# Side-chain swaps in an antibody Fv designed against an actinomycete transcriptional regulator

The target was a transcriptional regulator from Actinomycetes, possibly a single domain of the full protein. Its site was mostly helical, with contributions from strands and loops.

Target sequence: MDTRFAQALHALVYISETPGTASSQALAESIGTNASHVRKLTALLKQSGLVESRQGKAGFALAKPKELITLAEVYNAVYPGKKMLHVHQDPNPECPIGQHIGAVLAAAFVGLGDQLAAVLQGQSLAGLISALYRSASSTPKGNQ

Starting antibody Fv: VH: EVQLVQSGAEVKKPGASVKVSCKASGYTFTASYIHWVRQAPGQGLEWMGRIYPGDGVTNYAQKFQGRVTMTRDTSISTAYMELSRLRSDDTAVYYCARDPPRYWGQGTLVTVSS VL: QSVLTQPPSVSEAPRQRVTISCSGSSSNSGRYYIHWYQQLPGKAPKLLIYYNNRRAAGVSDRFSGSKSGTSASLAISGLQSEDEADYYCAAHPHRSETLVFGGGTKLTVL

Folding the sequences together gives this model.
């Protein structure tokens, strides 16, 4: 499973909520990845207008308030030009299922893709951050 | 660098339609809203609506509901605004701009005269 | 029905400070962000201040923005003749997918 969307959300939460410098190195340490990967993620987020470099200072800041960043915007930032769901390939045309499955799946995926996009557009980074703080305050059982 | 390059000036008769294009570069086209704003001669800025190129969803100012259509072609990173049933008071410079808006196109003069 | 009110004009002498106001209605409980634009004659608007008080890249620190309740202000210090322009505020309500522009303020540098 591709974790790029989750890592981008993690980076944005860190940038939003951590006092001090949100450098590529700090982000890499928090996410549990390397600085080169983080630079690629932050470049995508910058190119989509979700983060900006601080003028005259190190690190990143959110380019707009966390209440106005939707999860759909983050998804599209890290998967540019991709639909959320794809119908692949050329199934076997000599199989009755393979001959028709592409059209059936395409119709089903358009509907599902629209619903998923609507759900992501209805969720904000601020909402995700609120959920994080609720989880943290409920004294989770040891996880390391 | 972010750039928005608009199509050229147009002269239209009342009752016609106009479609203005806005070609974007230097950023992820599908991940940021495009706004359309117009300015009649000697007047202020007037917001017409916006489109999210990622899913094509639009929000129009109530004044333009039923007359404006905003679309995009993600394969060429281009947004479009079409205004129908033109009247003389639609004469204006039409701008596209990237959210919030920050980066503006150069503007397209649309003149509606009989 | 959201309306942004700006004075139609303001004027001040060079090197002085001027403040341009932008007042919203009390609808939406005052929960909106304000952007400020400069428009030189014949040019597209240029973003100066976004989300109340953030200065856009390349904009002089002589420009600053503030917001308190339903009232917002653009301040320009050290006025120069090049600051003579039209200035617009715009509101982005938290719960609305719309944008509203103020009527604009013509700044004259005496």
């Amino acid at each position: 499973m591709d974790t790029r969307f989750a890592q981008a959300l993690h980076a944005l939460v860190y940038i939003s909520e951590t006092p001090g410098t949100a450098s590529s190195q700090a982000l890499a340490e928090s996410i549990g990845t390397n600085a080169s990967h983080v630079r690629k993620l932050t470049a995508l987020l910058k190119q989509s207008g979700l983060v900006e470099s601080r003028q005259g200072k190190a690190g990143f800041a959110l380019a707009k308030p966390k209440e106005l960043i939707t999860l759909a915007e983050v998804y599209n930032a890290v998967y540019p030009g991709k639909k959320m769901l794809h119908v692949h390939q050329d199934p076997n045309p000599e199989c009755p299922i393979g001959q028709h499955i592409g059209a059936v799946l395409a119709a089903a995926f358009v509907g599902l893709g629209d619903q998923l996009a609507a759900v992501l557009q209805g969720q904000s980074l601020a909402g995700l951050i609120s959920a994080l703080y609720r989880s943290a305050s409920s004294t989770p059982k040891g996880n390391q | 660098e972010v750039q928005l390059v608009q199509s050229g000036a147009e002269v239209k008769k009342p009752g016609a339609s106009v479609k203005v294009s806005c070609k974007a570069s230097g950023y992820t086209f599908t991940a940021s809203y495009i706004h359309w704003v117009r300015q009649a001669p000697g007047q202020g800025l007037e917001w017409m609506g916006r489109i999210y190129p990622g899913d094509g969803v639009t929000n129009y100012a109530q004044k333009f509901q039923g007359r404006v259509t905003m679309t995009r072609d993600t394969s060429i990173s281009t947004a479009y605004m079409e205004l129908s049933r033109l009247r003389s008071d639609d004469t204006a410079v039409y701008y596209c701009a990237r959210d919030p808006p920050r980066y503006w196109g150069q503007g397209t003069l649309v003149t509606v005269s009989s | 029905q959201s309306v942004l009110t700006q004075p139609p004009s303001v004027s001040e002498a060079p090197r002085q400070r001027v403040t341009i106001s932008c007042s919203g209605s009390s609808s939406n409980s005052g929960r909106y962000y304000i952007h400020w634009y400069q428009q030189l004659p014949g040019k597209a608007p240029k973003l100066l201040i976004y989300y109340n008080n953030r200065r856009a890249a390349g904009v002089s620190d002589r420009f600053s923005g503030s917001k308190s309740g339903t009232s917002a202000s653009l301040a320009i210090s050290g006025l120069q003749s090049e600051d003579e322009a039209d200035y617009y505020c715009a509101a982005h309500p938290h719960r609305s997918e719309t944008l509203v522009f103020g009527g604009g303020t013509k700044l004259t540098v005496l």

HC and LC denote the antibody's heavy and light chains, each numbered sequentially. On the target, the site included polar Q47, S48, N76 and Q121, charged E52, K64, E67 and E73, and a nonpolar patch at P65 and L68. All structures and binding changes described here were computed, and none was measured.

## 1. HC Y52T + LC Y51L

Two tyrosines were replaced together. HC Y52 lay against target E73 and Q121 and hydrogen-bonded to N76, while LC Y51 covered target K64, P65 and L68. Computed binding went down sharply from the start.

The variant could not be placed reliably on the target. Threonine and leucine probably failed to replace the broad ring surfaces, although the cost of each swap could not be separated.

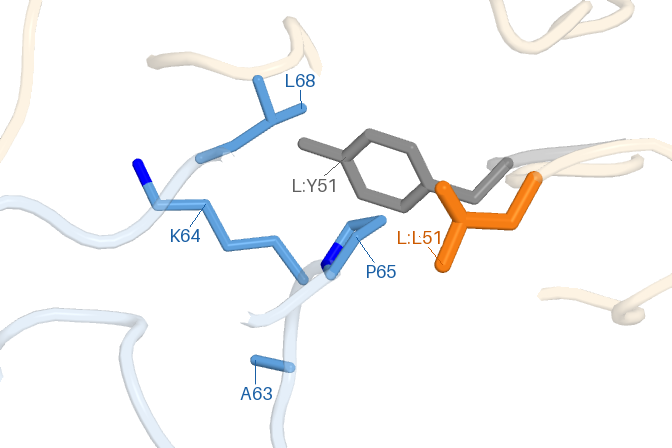
LC Y51L overlaid on the earlier pose, with the old side chain gray, the new one orange and target A63, K64, P65 and L68 blue. Here and below, any dashes link polar atoms that lie close in one sampled model; only those that persist from model to model count as bonds in the text.

## 2. LC R54N

LC R54, in CDR-L2, formed a salt bridge with target E52 and hydrogen bonds to the backbone of L62 and A63. With asparagine there, the variant was a poorer predicted binder than the starting design.

Its contacts remained uncertain. Asparagine is short and neutral, so it plausibly lacked both the reach and the charge of arginine.

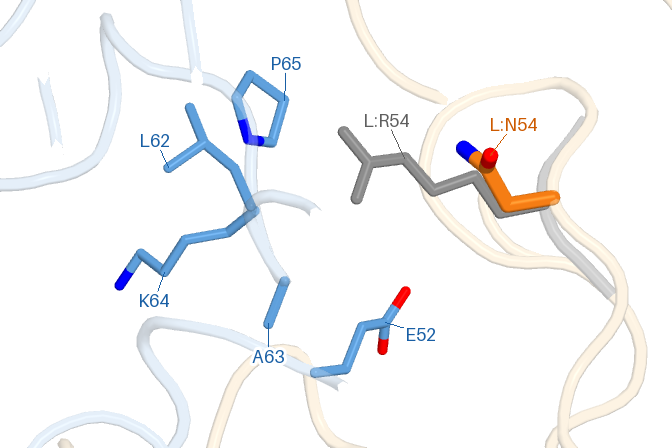
LC R54N beside target E52, L62 and A63.

## 3. HC G26S + LC Y51R

HC G26 in CDR-H1 only grazed target Q47, whereas LC Y51 in CDR-L2 rested on target K64, P65 and L68. The double variant was expected to be a much weaker binder than the start.

No dependable complex emerged. Arginine would bring a positive charge near target K64 while removing an aromatic face, but losing a flexible glycine could also have strained CDR-H1.

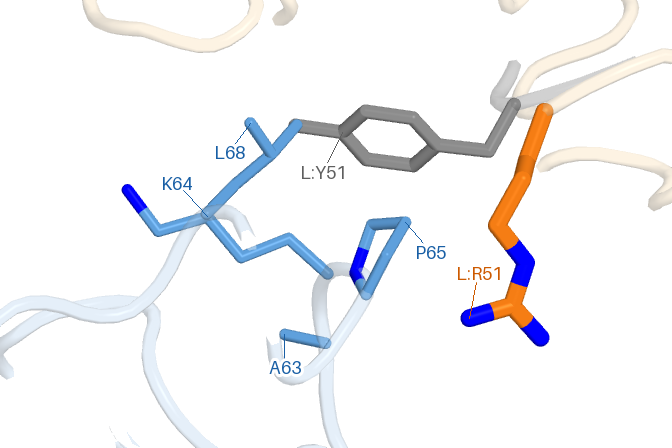
LC Y51R overlaid on the earlier pose, near target K64, P65 and L68.

## 4. LC Y33D

In CDR-L1, LC Y33 packed against target P65 and L68 and hydrogen-bonded to E67. Swapping it for aspartate sent computed binding far below that of the starting design.

Although the new geometry was unresolved, the chemistry suggested two penalties. Aspartate offers little surface to a nonpolar patch, and its charge would tend to repel target E67.

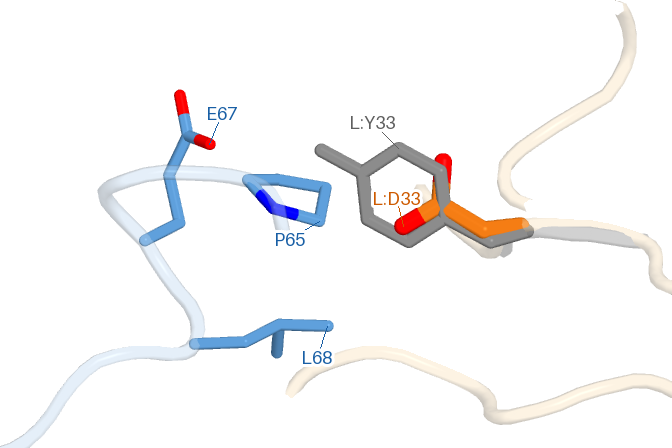
LC Y33D overlaid on the earlier pose, near target P65, E67 and L68.

## 5. LC R54Q

Glutamine replaced LC R54, the arginine linking target E52 with the backbone of L62 and A63. The result was a much poorer predicted binder than the start.

Glutamine can donate hydrogen bonds, but apparently did not substitute for the charged guanidinium group. Without a trustworthy pose, it was unclear why it fared worse than the shorter asparagine.

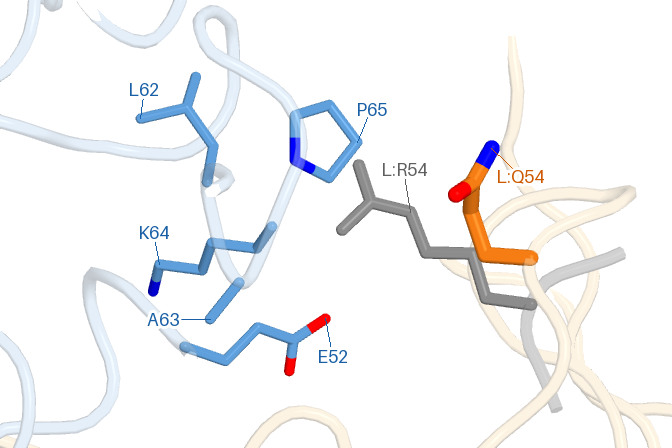
LC R54Q beside target E52, L62 and A63.

## 6. HC T28S + LC H92M

HC T28 in CDR-H1 shared a backbone hydrogen bond with target Q47, hydrogen-bonded to S48 and lay against S48 and P80. LC H92 in CDR-L3 leaned on target L68. Relative to the start, computed binding went down steeply.

The new contacts could not be assigned. Serine keeps threonine's hydroxyl but lacks its methyl group, and methionine replaces a rigid ring with a flexible chain. Either swap might have loosened the fit.

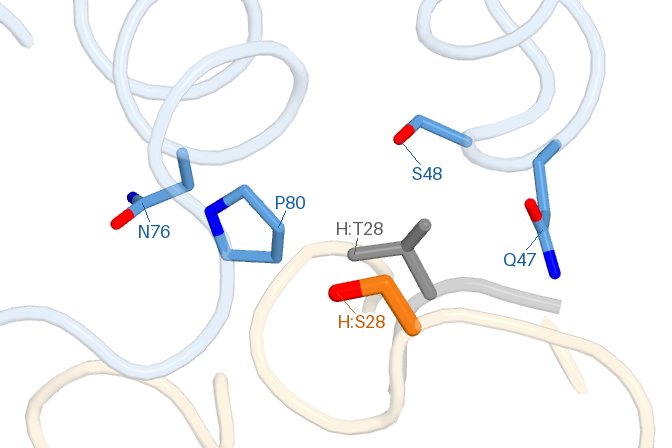
HC T28S overlaid on the earlier pose, near target Q47, S48, N76 and P80.

## 7. HC T28S + HC Y52H

This trial altered HC T28, which met target Q47, S48 and P80, and HC Y52 in CDR-H2, which met target E73, N76 and Q121. The variant was expected to bind far more weakly than the starting design.

No convincing arrangement was found. Histidine's smaller, more polar ring may have packed poorly, but HC T28S was shared with the previous trial and could have contributed to both losses.

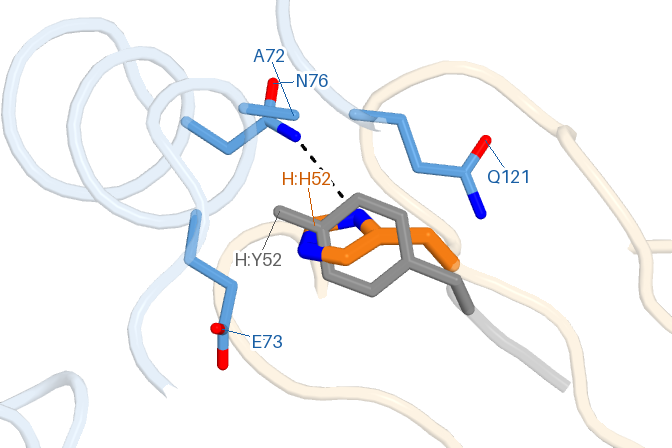
HC Y52H beside target A72, E73, N76 and Q121.

## 8. HC T28R

HC T28, seated against target Q47, S48 and P80, was changed alone to arginine. Computed binding went down by a large margin from the start.

The variant's placement was uncertain. A long, charged side chain was probably hard to accommodate where the two backbones came within hydrogen-bonding distance.

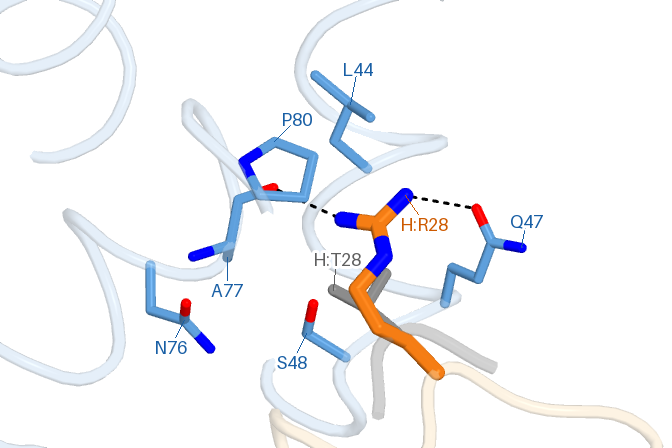
HC T28R among target Q47, S48, N76, A77 and P80.

## 9. LC S96G

LC S96 in CDR-L3 had no persistent contact with the target. With glycine in its place, computed binding went up, and this variant replaced the start as the best design so far.

Glycine made no lasting contact either, so the contacts did not explain the gain. Its greater backbone freedom may have let the loop settle more favorably.

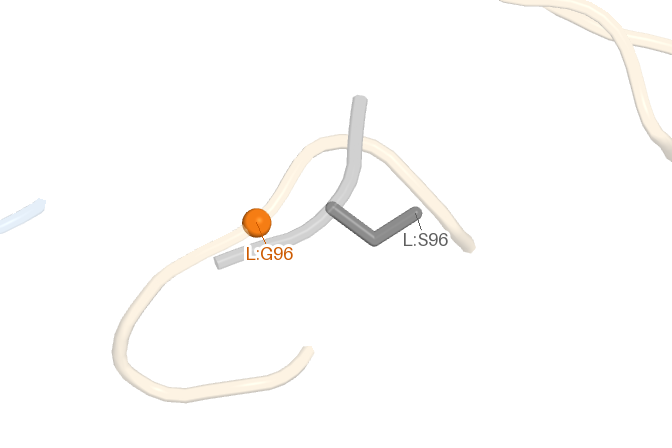
LC S96G, with no target residue close enough to be drawn.

## 10. HC Y33I + LC H94D

In the design carrying LC S96G, HC Y33 in CDR-H1 hydrogen-bonded to target Q121, and LC H94 in CDR-L3 brushed target E67 and L68. Swapping both gave a much poorer predicted binder.

No reliable pose was available to apportion the loss. Isoleucine cannot make tyrosine's side-chain hydrogen bond, and aspartate may have been repelled by target E67.

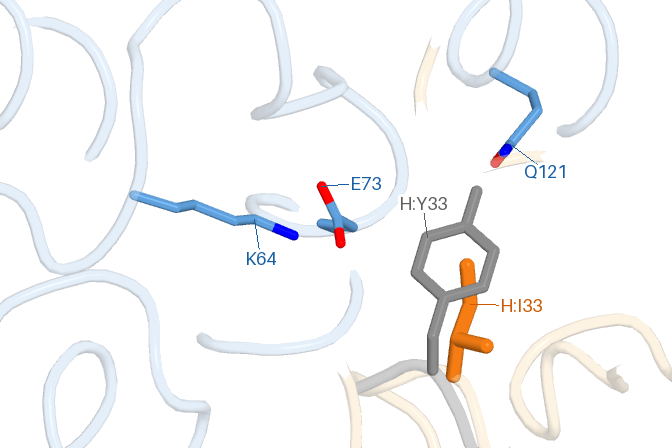
HC Y33I beside target K64, E73 and Q121.

## 11. LC R54L

Leucine replaced LC R54, which now paired with target E52, hydrogen-bonded to the L62 backbone and rested on A63. Computed binding fell far below that of the best design so far.

The resulting interface was undetermined. Leucine offers neither charge nor side-chain hydrogen bonds, which probably made it a poor match for this polar spot.

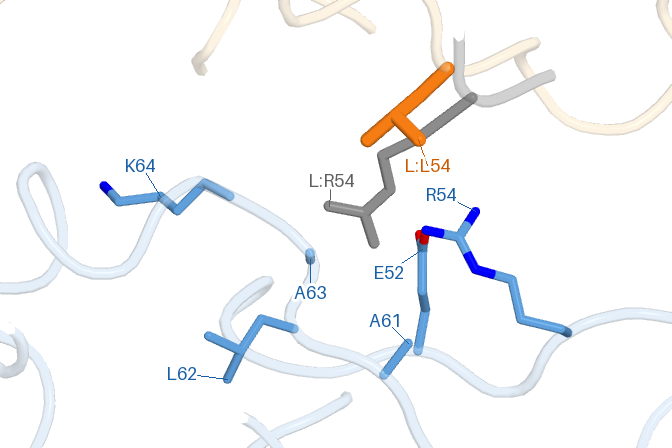
LC R54L beside target E52, L62, A63 and K64.

## 12. HC Y52T + HC R98Y

HC Y52 contacted target E73, N76 and Q121, while HC R98 in CDR-H3 only skimmed target Q47 and G49. With both swapped, the variant was expected to be a much weaker binder than the best design so far.

It could not be positioned with confidence. A second loss involving HC Y52T suggested that the ring mattered, though that swap was never tested alone and HC R98Y might have reshaped CDR-H3.

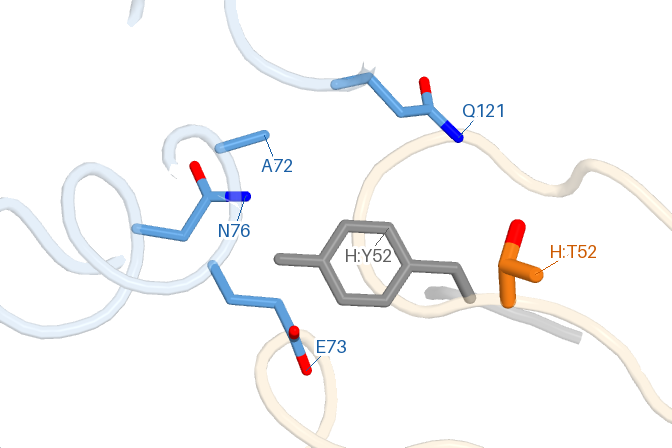
HC Y52T beside target A72, E73, N76 and Q121.

## 13. HC T28N + HC S32T

Both swaps fell in CDR-H1, where HC T28 engaged target Q47 and S48, and HC S32 hydrogen-bonded to the target S48 backbone. Computed binding went up, and the pair was carried forward with LC S96G.

HC N28 kept the earlier contacts, adding packing against target Q47 and a hydrogen bond to the N76 backbone. HC T32 retained serine's hydrogen bond. Asparagine's amide plausibly helped by bridging two parts of the site, but threonine may also have steadied the loop, so neither swap could be credited alone.

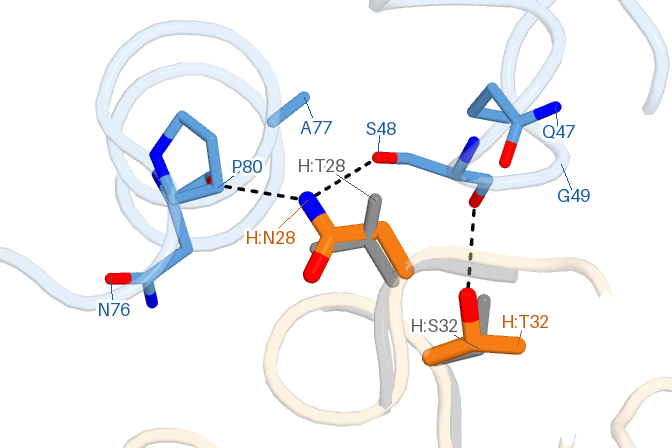
HC T28N + HC S32T near target Q47, S48, G49 and N76.

## 14. HC Y52F

This swap removed only the hydroxyl of HC Y52, a residue that hydrogen-bonded to target N76 and lay against E73 and Q121. The variant was a better predicted binder and became the best design so far.

HC F52 lost the hydrogen bond and now packed against target A72, E73 and N76. Further packing appeared between HC A31 and target A77, HC Y33 and target E73, and HC D55 and target A117. The less polar ring apparently let the surrounding loops sit more snugly against the helices.

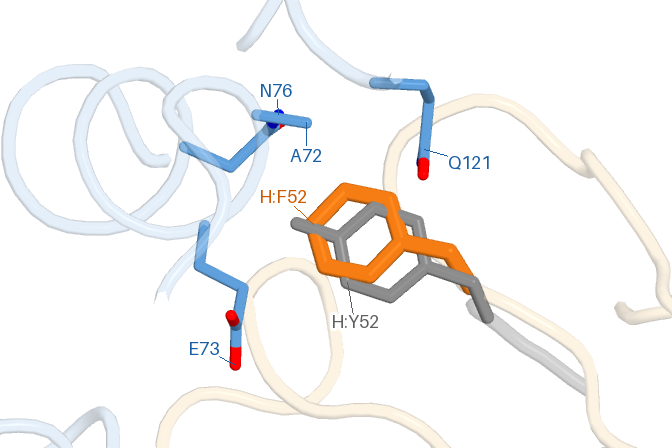
HC Y52F beside target A72, E73, N76 and Q121.

## 15. HC Y27I + LC R54K

HC Y27 in CDR-H1 made marginal contact with target Q47, and LC R54 by now retained only its hydrogen bond to the target L62 backbone. Computed binding went down relative to the best design so far.

LC K54 formed a salt bridge with target E52 and a hydrogen bond to the A63 backbone, while HC I27 had no stable contact. HC N28 lost its backbone bond to target Q47 and its packing on S48, and HC T32 lost its bond to the target S48 backbone. Disturbance of CDR-H1 may have outweighed the salt bridge, although the swaps were not tested separately.

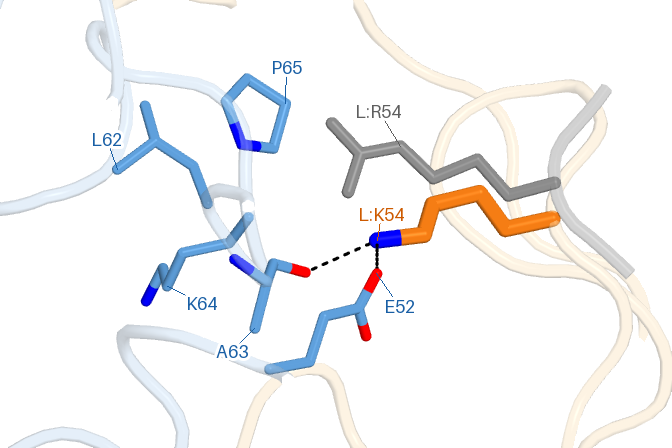
LC R54K beside target E52, L62 and A63.

## The final design and the target's preferences

The best design overall came from trial 14 and carried HC T28N + HC S32T + HC Y52F + LC S96G. It was a far better predicted binder than the start, with an interface modelled at moderate confidence.

Final sequence: VH: EVQLVQSGAEVKKPGASVKVSCKASGYNFTATYIHWVRQAPGQGLEWMGRIFPGDGVTNYAQKFQGRVTMTRDTSISTAYMELSRLRSDDTAVYYCARDPPRYWGQGTLVTVSS VL: QSVLTQPPSVSEAPRQRVTISCSGSSSNSGRYYIHWYQQLPGKAPKLLIYYNNRRAAGVSDRFSGSKSGTSASLAISGLQSEDEADYYCAAHPHRGETLVFGGGTKLTVL

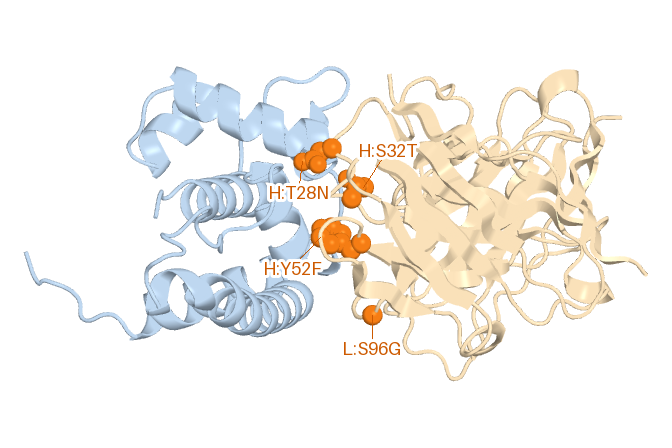
The final complex, with the target pale blue, the binder pale orange and side chains that differ from the start as orange spheres.

On the heavy chain, the predictions favored compact polar residues near target Q47 and S48, specifically HC N28 paired with HC T32. They also favored a nonpolar aromatic ring, HC F52, against target A72, E73 and N76. HC Y33 supplied hydrogen bonds to target T70 and Q121, and HC D99, never varied, kept a salt bridge with target K64.

On the light chain, the predictions favored keeping the rings of LC Y33, Y51 and H92 over the nonpolar patch around target L68, although only LC Y33 was tested alone. Arginine was preferred at LC 54, near target E52 and L62, and glycine over serine at LC 96. The changes to avoid were arginine at HC 28, neutral residues at LC 54, acidic residues near target E67 and, less certainly, loss of the rings at HC 27, HC 33, HC 52 and LC 51.